The target is a polyketide cyclase from Bacillus. The site lies mostly on its beta strands, where numerous glutamates sit among lysines, histidines and a few hydrophobic side chains.

Target sequence: MWKYEYTAISDAAPEEIWKYYQHPESWKQWDAGITSASLKGPFQNETEGALLLRGNTVPFWLEHVEKHQSFSVISHLPNTNVKMEFYHVLQKRQEGLNITHGVVLEGAEAKKWGEKIGQELSKDIPESVNCLVRLCKGMLK

Starting antibody Fv: VH: EVQLQQSGAELVRAGSSVKMSCKASGYTFTRYYMNWVKQRPGQGLEWIGYIDSYDGSTKYNEKFKGKTTLTVDKSSSTAYMQLRSLTSEDSAVYFCARSSTGTKFLKFDYWGQGTTLTVSS VL: DISMTQGTSSLSARLGDRVTISCRASQDVGLNLNWYQQKPDGTVSLLIYYASRLASGVPSRFSGSGSGTDYSLTISTLEQEDIATYFCQQTDSLPFTFGGGTKLEIK

Folding the sequences together gives this model.
């Protein structure tokens, strides 16, 4: 297993962040790696979709979709048995809303592939969180 | 709807082997792990191991290594568990339980009805 | 292996009572804690995952709380259909381990 995550604190309500999560056409606004994203159905578990990620089409499905709390984008790393999960978690705390984005690689080759491409997979994660914090601050005003 | 249908009750002699099945329907079989769980009468639950339905790779609880073999048949969406060298300690109800891929929100979200194994001497 | 301890193996309560079932992990498991219900007929179902999230279709009278090593399952208003045995489970590390169970009965 290989993983990376980043967390920031926001004053936003979970509902404000969720509007960006549940609308794949808006993912490019906070995730610099994504050119476009689409779903073949409602924003719920097992719904399939596709990302255009730095010129590459990446098929995926959704899991762990809990309204105002979380969702995950799951796919296979091409030409391997490695599964990739990009997870997004909202947790209310005393100090505000924790927004966590992360990536997990699983499978027998996950450690090997994490060492090879993990930095590339994770490089945009901190900014994706910080961008949402900024976007939702502006909307409250 | 997701369903896990397990094979029927088994009565077997000590020293023999048994192979039980768990047939899945209502979801994409190759996207999930299949777990197996043991429950002896009046006892708690013990995790035996899981198999990745995508590639057949397995993880076993050390207590069950050597006792248990997990396999899948993707064409029939069926998981199997074989127990060998049976003793009375193997008499239990055995469940299959699906778990999602990824490790962030790992949960056994659907369970089979259980298969009762009775080992006679 | 992480041992999971449910302090009470059996619990009696009246219909309408608030019921709390505890679970303790032998080491920090964070939020990787699930709760399962086993009905008298042997049927097992997921109630709570990630310490506090309700599984699909679970009534809102169920709630989970805790982090680190100490966790609770609460039924706010006990109903007849809640007669069952309740198990906690950690999924932080292999092997996955369950608590010994708490059998809930109506008195």
């Amino acid at each position: 297993m290989w993983k990376y995550e980043y967390t920031a604190i926001s004053d936003a309500a979970p509902e404000e962040i969720w509007k960006y999560y549940q609308h794949p056409e808006s993912w490019k606004q906070w995730d610099a790696g994504i050119t476009s994203a689409s779903l073949k159905g409602p924003f719920q578990n097992e719904t399939e979709g596709a990302l255009l990620l730095r010129g590459n089409t990446v098929p995926f499905w959704l899991e762990h979709v809990e309204k105002h709390q979380s969702f995950s984008v799951i796919s296979h790393l091409p030409n391997t048995n490695v599964k990739m999960e990009f997870y997004h978690v909202l947790q209310k705390r005393q100090e505000g809303l924790n927004i966590t984005h992360g990536v997990v690689l699983e499978g027998a080759e996950a450690k090997k592939w994490g060492e090879k491409i993990g930095q590339e997979l994770s490089k945009d994660i901190p900014e994706s969180v910080n961008c949402l914090v900024r976007l939702c601050k502006g909307m409250l005003k | 709807e997701v369903q896990l249908q397990q094979s029927g009750a088994e009565l077997v002699r000590a020293g023999s082997s048994v192979k039980m099945s768990c047939k899945a329907s209502g979801y994409t079989f190759t996207r999930y792990y299949m777990n197996w769980v043991k429950q002896r009468p009046g006892q708690g639950l013990e995790w035996i191991g899981y198999i990745d339905s995508y590639d057949g790779s397995t993880k076993y609880n050390e207590k069950f290594k050597g006792k248990t073999t997990l396999t899948v048949d993707k064409s029939s969406s069926t998981a199997y568990m074989q127990l060998r060298s049976l003793t009375s300690e193997d008499s239990a109800v055995y469940f299959c339980a699906r778990s999602s891929t990824g490790t962030k929100f790992l949960k056994f979200d659907y369970w089979g009805q259980g298969t009762t194994l009775t080992v006679s001497s | 292996d992480i041992s999971m301890t449910q302090g009470t193996s059996s619990l009696s309560a009246r219909l309408g009572d608030r019921v709390t079932i505890s679970c303790r992990a032998s080491q920090d498991v964070g939020l990787n804690l699930n709760w399962y219900q086993q009905k008298p007929d042997g049927t097992v179902s997921l109630l709570i995952y990630y310490a506090s999230r309700l599984a699909s279709g679970v009534p809102s009278r169920f709630s989970g709380s805790g982090s680190g090593t100490d966790y609770s399952l609460t039924i706010s208003t006990l109903e007849q259909e809640d007669i069952a045995t309740y198990f906690c489970q950690q999924t932080d590390s292999l092997p996955f381990t369950f608590g010994g169970g708490t059998k809930l009965e109506i008195k």

All structures and binding changes described here are computed predictions, not observations. Antibody residues are marked HC (heavy chain) or LC (light chain), and unmarked residues are the target's. Numbering is sequential along each chain.

At the start, CDR-H1 faces the acidic Glu46, Glu48 and Glu63, while CDR-H2 meets His76 and Lys83. CDR-H3 lies across the strands, and the light chain reaches Glu66, Gln69 and Ser70. Each mutant is made from and compared with the parent, the best design so far.

The HC Thr101Gln, HC Lys104His mutant is predicted to bind far more tightly than the starting design and becomes the parent. In CDR-H3, HC Gln101 still rests against Lys83 and adds a hydrogen bond to His76. HC His104 stays against Tyr87, trading a salt bridge with Glu5 for a hydrogen bond to Lys3 and a backbone bond to Glu85. A mostly neutral ring may suit the neighborhood of Lys3 better than another lysine, though neither change is tested alone.

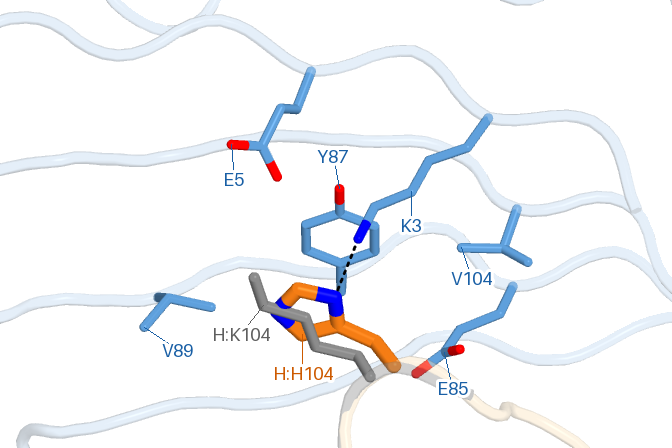
HC Lys104His near target Lys3, Glu5, Glu85 and Tyr87, with the old side chain gray, the new one orange and target residues blue. Only one of the repeated predictions is pictured each time, with dashes for its possible hydrogen bonds; the text counts only contacts that most of the models share.

The HC Phe105Asn, LC Tyr49Arg form is expected to perform far worse than the parent. HC Phe105 in CDR-H3 nestles against His64, Ser70 and Val89, and framework LC Tyr49 hydrogen-bonds to Glu66. The mutant cannot be placed reliably, but a small polar asparagine would plausibly fail to replace the ring's packing.

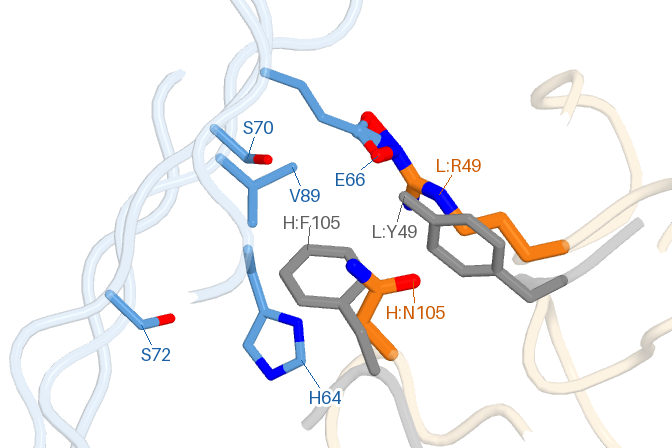
HC Phe105Asn and LC Tyr49Arg with target His64, Glu66, Ser70 and Val89.

With HC Thr28His and HC Tyr32Arg in CDR-H1, computed affinity comes out far behind the parent's. HC His28 turns a glancing contact with Glu46 into a hydrogen bond, and HC Arg32 replaces hydrogen bonds to Glu46 and Glu63 with salt bridges. However, other loops lose bonds to His64, His76 and Lys83, so the new pairing may come at the expense of the wider fit.

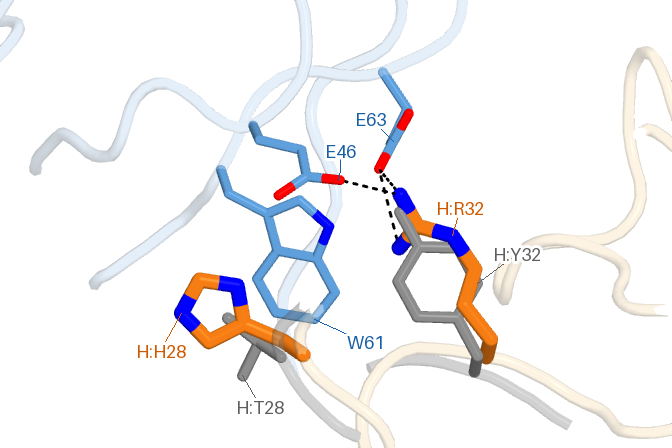
HC Tyr32Arg and HC Thr28His beside target Glu46, Trp61 and Glu63.

The HC His104Lys, HC Lys107Ser mutant forms a much weaker modelled complex than the parent. The restored lysine regains Glu5 but gives up the bonds to Lys3 and Glu85. Further along CDR-H3, the short HC Ser107 loses the hydrogen bond to His64. Either change could be responsible.

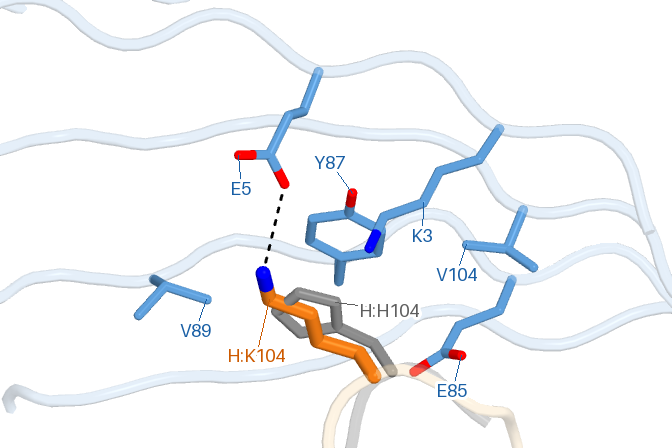
HC His104Lys among target Lys3, Glu5, Glu85 and Tyr87.

Changing CDR-H2 with HC Tyr54Arg and HC Asp55Asn gives a form predicted to perform much worse than the parent. Arginine keeps tyrosine's contact with His76 and adds a hydrogen bond, but asparagine only grazes Asn81. Lys83 loses its salt bridges from both HC Asp55 and HC Asp52, suggesting that a more positive loop suits this lysine poorly.

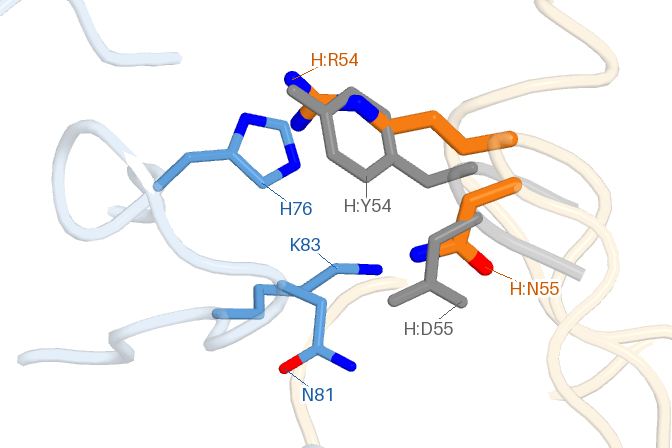
HC Tyr54Arg and HC Asp55Asn with target His76, Asn81 and Lys83.

For HC Arg31Leu with HC Gly102Tyr, predicted affinity falls far behind the parent's. In the parent, HC Arg31 of CDR-H1 pairs with Glu46 and Glu48 and leans on Trp61, while HC Gly102 of CDR-H3 makes a backbone bond to His64. The mutant has no dependable pose, so lost charge pairing and crowding by tyrosine remain only possibilities.

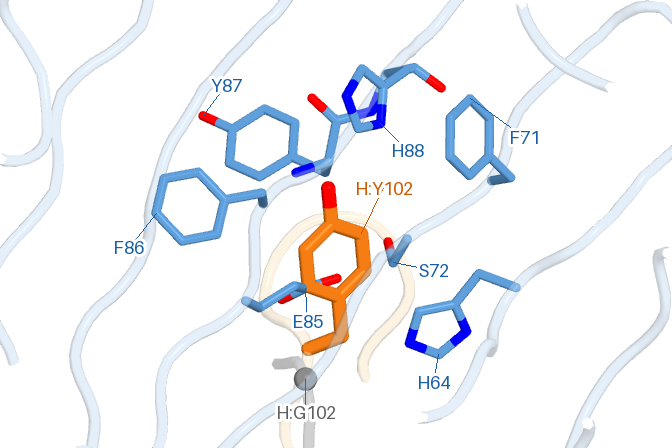
HC Gly102Tyr laid onto the parent's pose, near target His64, Ser72, Glu85 and Tyr87.

The HC Tyr27Arg, HC Tyr54Phe mutant is computed to bind less tightly than the parent. In CDR-H1, HC Tyr27 brushes Glu46, whereas arginine finds no lasting partner. HC Phe54 preserves the packing against His76, and HC Arg98 gains a salt bridge to Glu46. These contacts do not explain the decline.

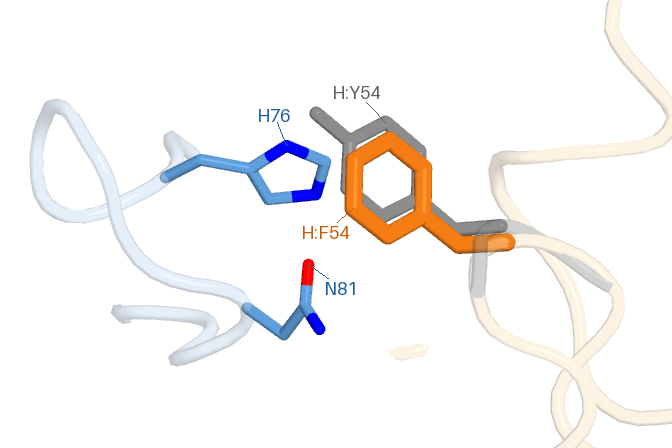
HC Tyr54Phe beside target His76 and Asn81.

The HC Thr28Glu, HC Tyr33Lys form is predicted to perform about on a par with the parent, which is retained. HC Glu28 loses a faint contact with Glu46. HC Tyr33, also in CDR-H1, only skims Lys83 and Glu106, while lysine forms a salt bridge with Glu106 but sits near the positive Lys83. Attraction and repulsion may roughly cancel.

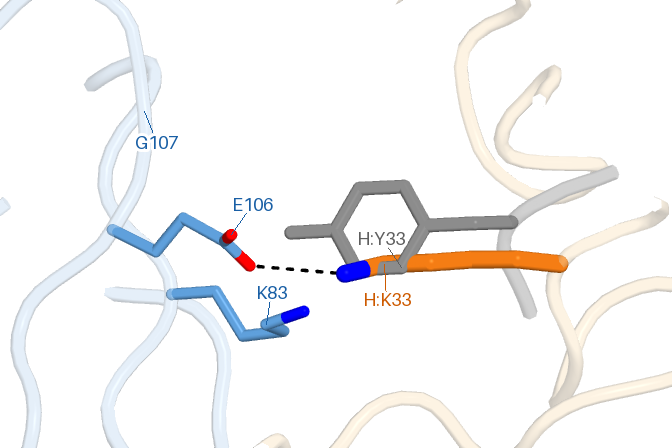
HC Tyr33Lys near target Lys83 and Glu106.

With HC Tyr33Phe and LC Leu31Asp, modelled affinity trails the parent's by a wide margin. Phenylalanine loses the slight contact with Glu106, and aspartate in CDR-L1 loses leucine's with Gln91. Such small local losses hardly explain the result, although bonds to His64, His76 and Lys83 also disappear elsewhere.

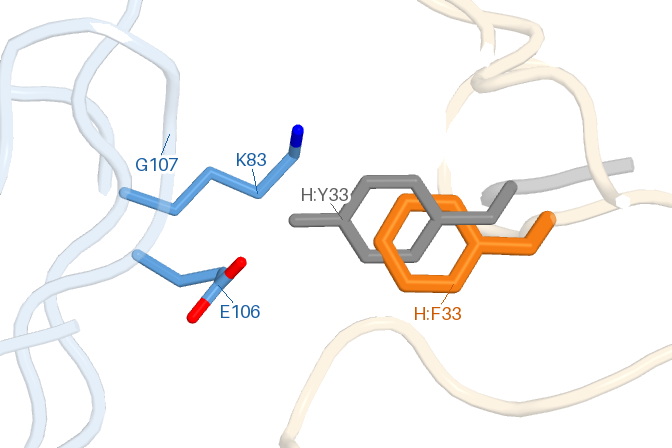
HC Tyr33Phe near target Lys83 and Glu106.

The HC Tyr27Lys, HC Tyr33Ser mutant is expected to bind more weakly than the parent. Both tyrosines touch the target lightly, and neither replacement holds a contact. HC Arg31 stops packing against Glu48 and both CDR-H2 salt bridges to Lys83 vanish, so one or both rings may help position their neighbors.

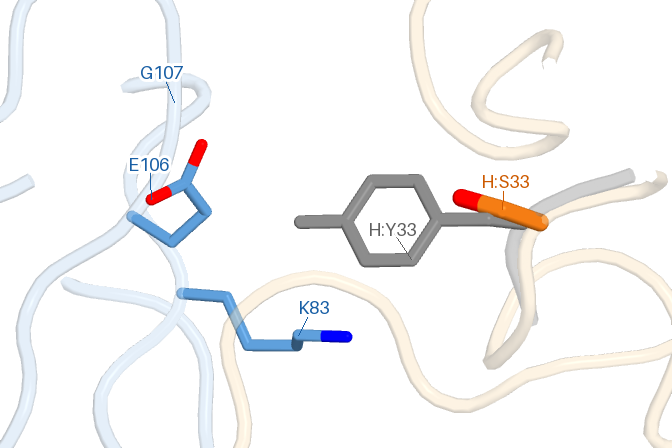
HC Tyr33Ser near target Lys83 and Glu106.

The HC Asp52Ala, HC His104Lys form fares far worse than the parent in prediction. Alanine cannot keep aspartate's salt bridge with Lys83, and the one from HC Asp55 goes too. HC Lys104 again exchanges Lys3 for Glu5, this time keeping the backbone bond to Glu85. The cost cannot be assigned to either change alone.

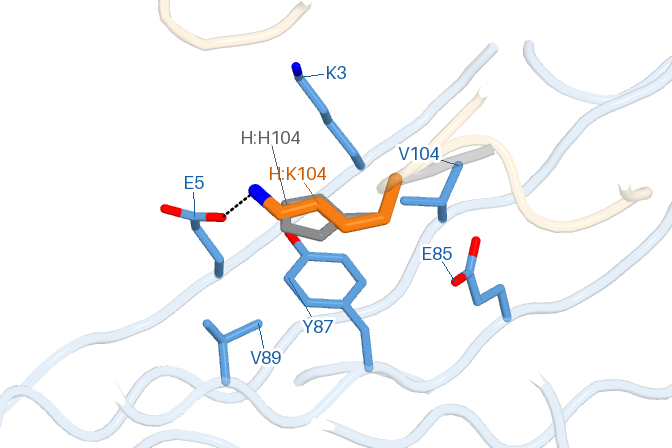
HC His104Lys with target Lys3, Glu5, Glu85 and Tyr87.

The computed affinity of the HC Asp55Thr, HC Thr103Arg mutant comes out far behind the parent's. HC Thr55 lets go of Asn81 and Lys83. In CDR-H3, HC Arg103 converts a hydrogen bond with Glu106 into a salt bridge and reaches Met1, but its neighbors lose bonds to Lys3, His64 and His76. The larger side chain may unsettle the loop.

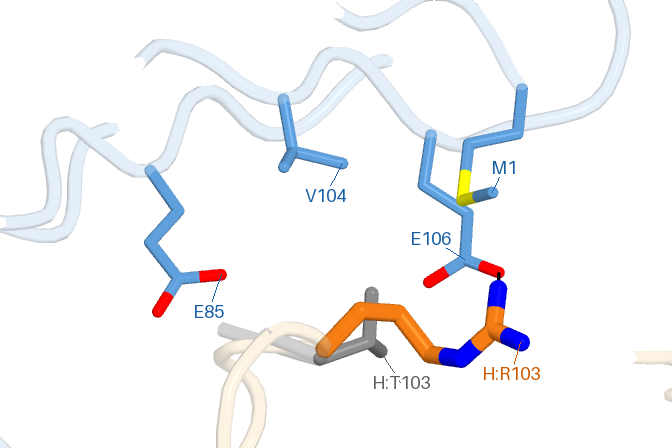
HC Thr103Arg among target Met1, Glu85, Val104 and Glu106.

The HC Tyr32Ile, HC Ser100Lys mutant is predicted to bind more tightly than the parent and replaces it. Isoleucine gives up tyrosine's hydrogen bonds to Glu46 and Glu63. From CDR-H3, HC Lys100 forms salt bridges with both, where serine bonded to His64. The loop also gains backbone bonds to His64 and Glu106, although HC Asp55 loses its bridge to Lys83 and HC Gln101 its bond to His76. Isoleucine may leave room for lysine to reach the acids, but the two changes are only tested together.

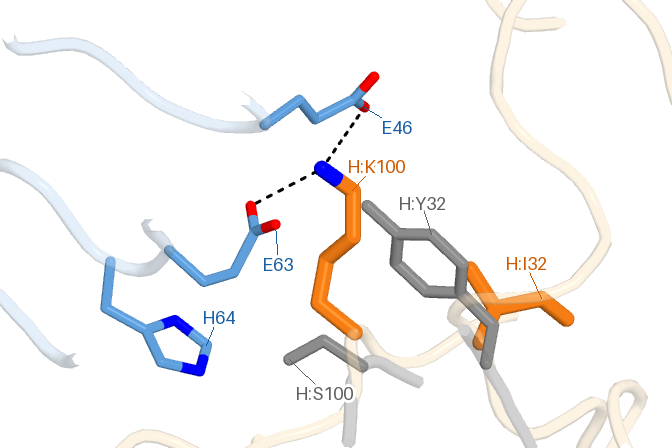
HC Ser100Lys and HC Tyr32Ile beside target Glu46, Glu63 and His64.

The HC Lys100His, LC Arg53Asp form is expected to perform far worse than this new parent. Histidine touches Asn45 and hydrogen-bonds to Glu63 but makes neither of lysine's salt bridges. In CDR-L2, LC Asp53 loses arginine's hydrogen bond to Ser70 and scarcely reaches Gln69. Both changes remove positive charge, probably a disadvantage against this largely acidic surface.

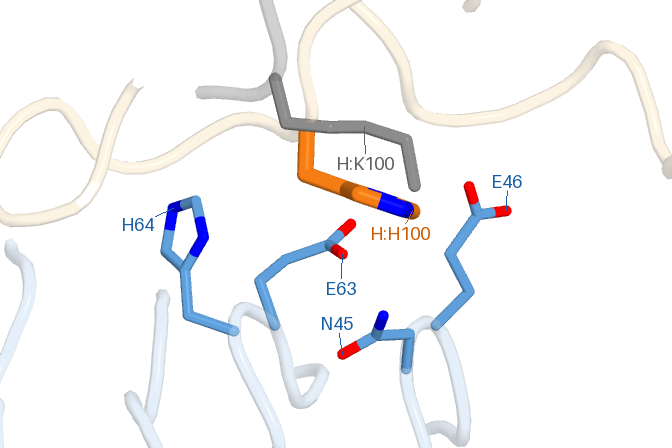
HC Lys100His with target Asn45, Glu46, Glu63 and His64.

The best design overall carries HC Tyr32Ile, HC Ser100Lys, HC Thr101Gln and HC Lys104His. Its interface is confidently modelled, and its predicted binding is far better than that of the starting design.

Final sequence: VH: EVQLQQSGAELVRAGSSVKMSCKASGYTFTRIYMNWVKQRPGQGLEWIGYIDSYDGSTKYNEKFKGKTTLTVDKSSSTAYMQLRSLTSEDSAVYFCARSKQGTHFLKFDYWGQGTTLTVSS VL: DISMTQGTSSLSARLGDRVTISCRASQDVGLNLNWYQQKPDGTVSLLIYYASRLASGVPSRFSGSGSGTDYSLTISTLEQEDIATYFCQQTDSLPFTFGGGTKLEIK

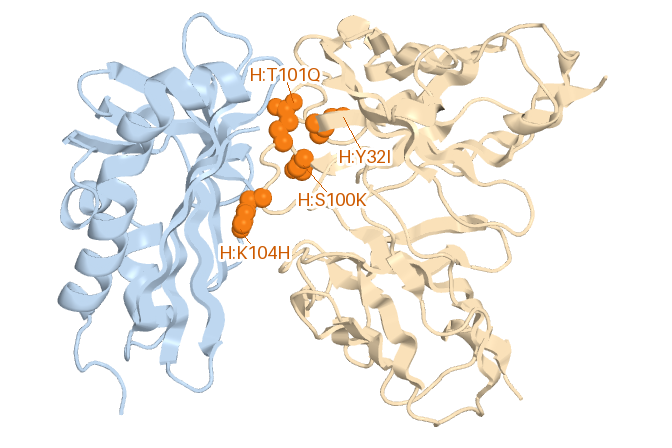
The whole final complex, with the target pale blue, the binder pale orange and side chains that differ from the start as orange spheres.

The predictions favor an interface centered on CDR-H3, though paired changes make each position's role an inference. HC Lys100 supplies a long positive side chain for Glu46 and Glu63. HC Gln101 and the compact HC Gly102 and HC Thr103 share backbone bonds to His64, Glu85 and Glu106. HC His104 offers a polar ring to Lys3 and Tyr87, and HC Phe105 a hydrophobic one to His64 and Val89.

Around that loop, the favored design keeps a positive HC Arg31 at Glu48, an acidic HC Asp52 at Lys83 and an aromatic HC Tyr54 at His76, with hydrogen bonds from HC Tyr33, LC Tyr49 and LC Arg53. The predictions discourage adding bulk at HC Gly102 or HC Thr103, removing the CDR-H2 acids, and replacing HC Tyr27 with a positive residue. They also caution against judging a change by one new salt bridge without checking what the rest of the interface loses.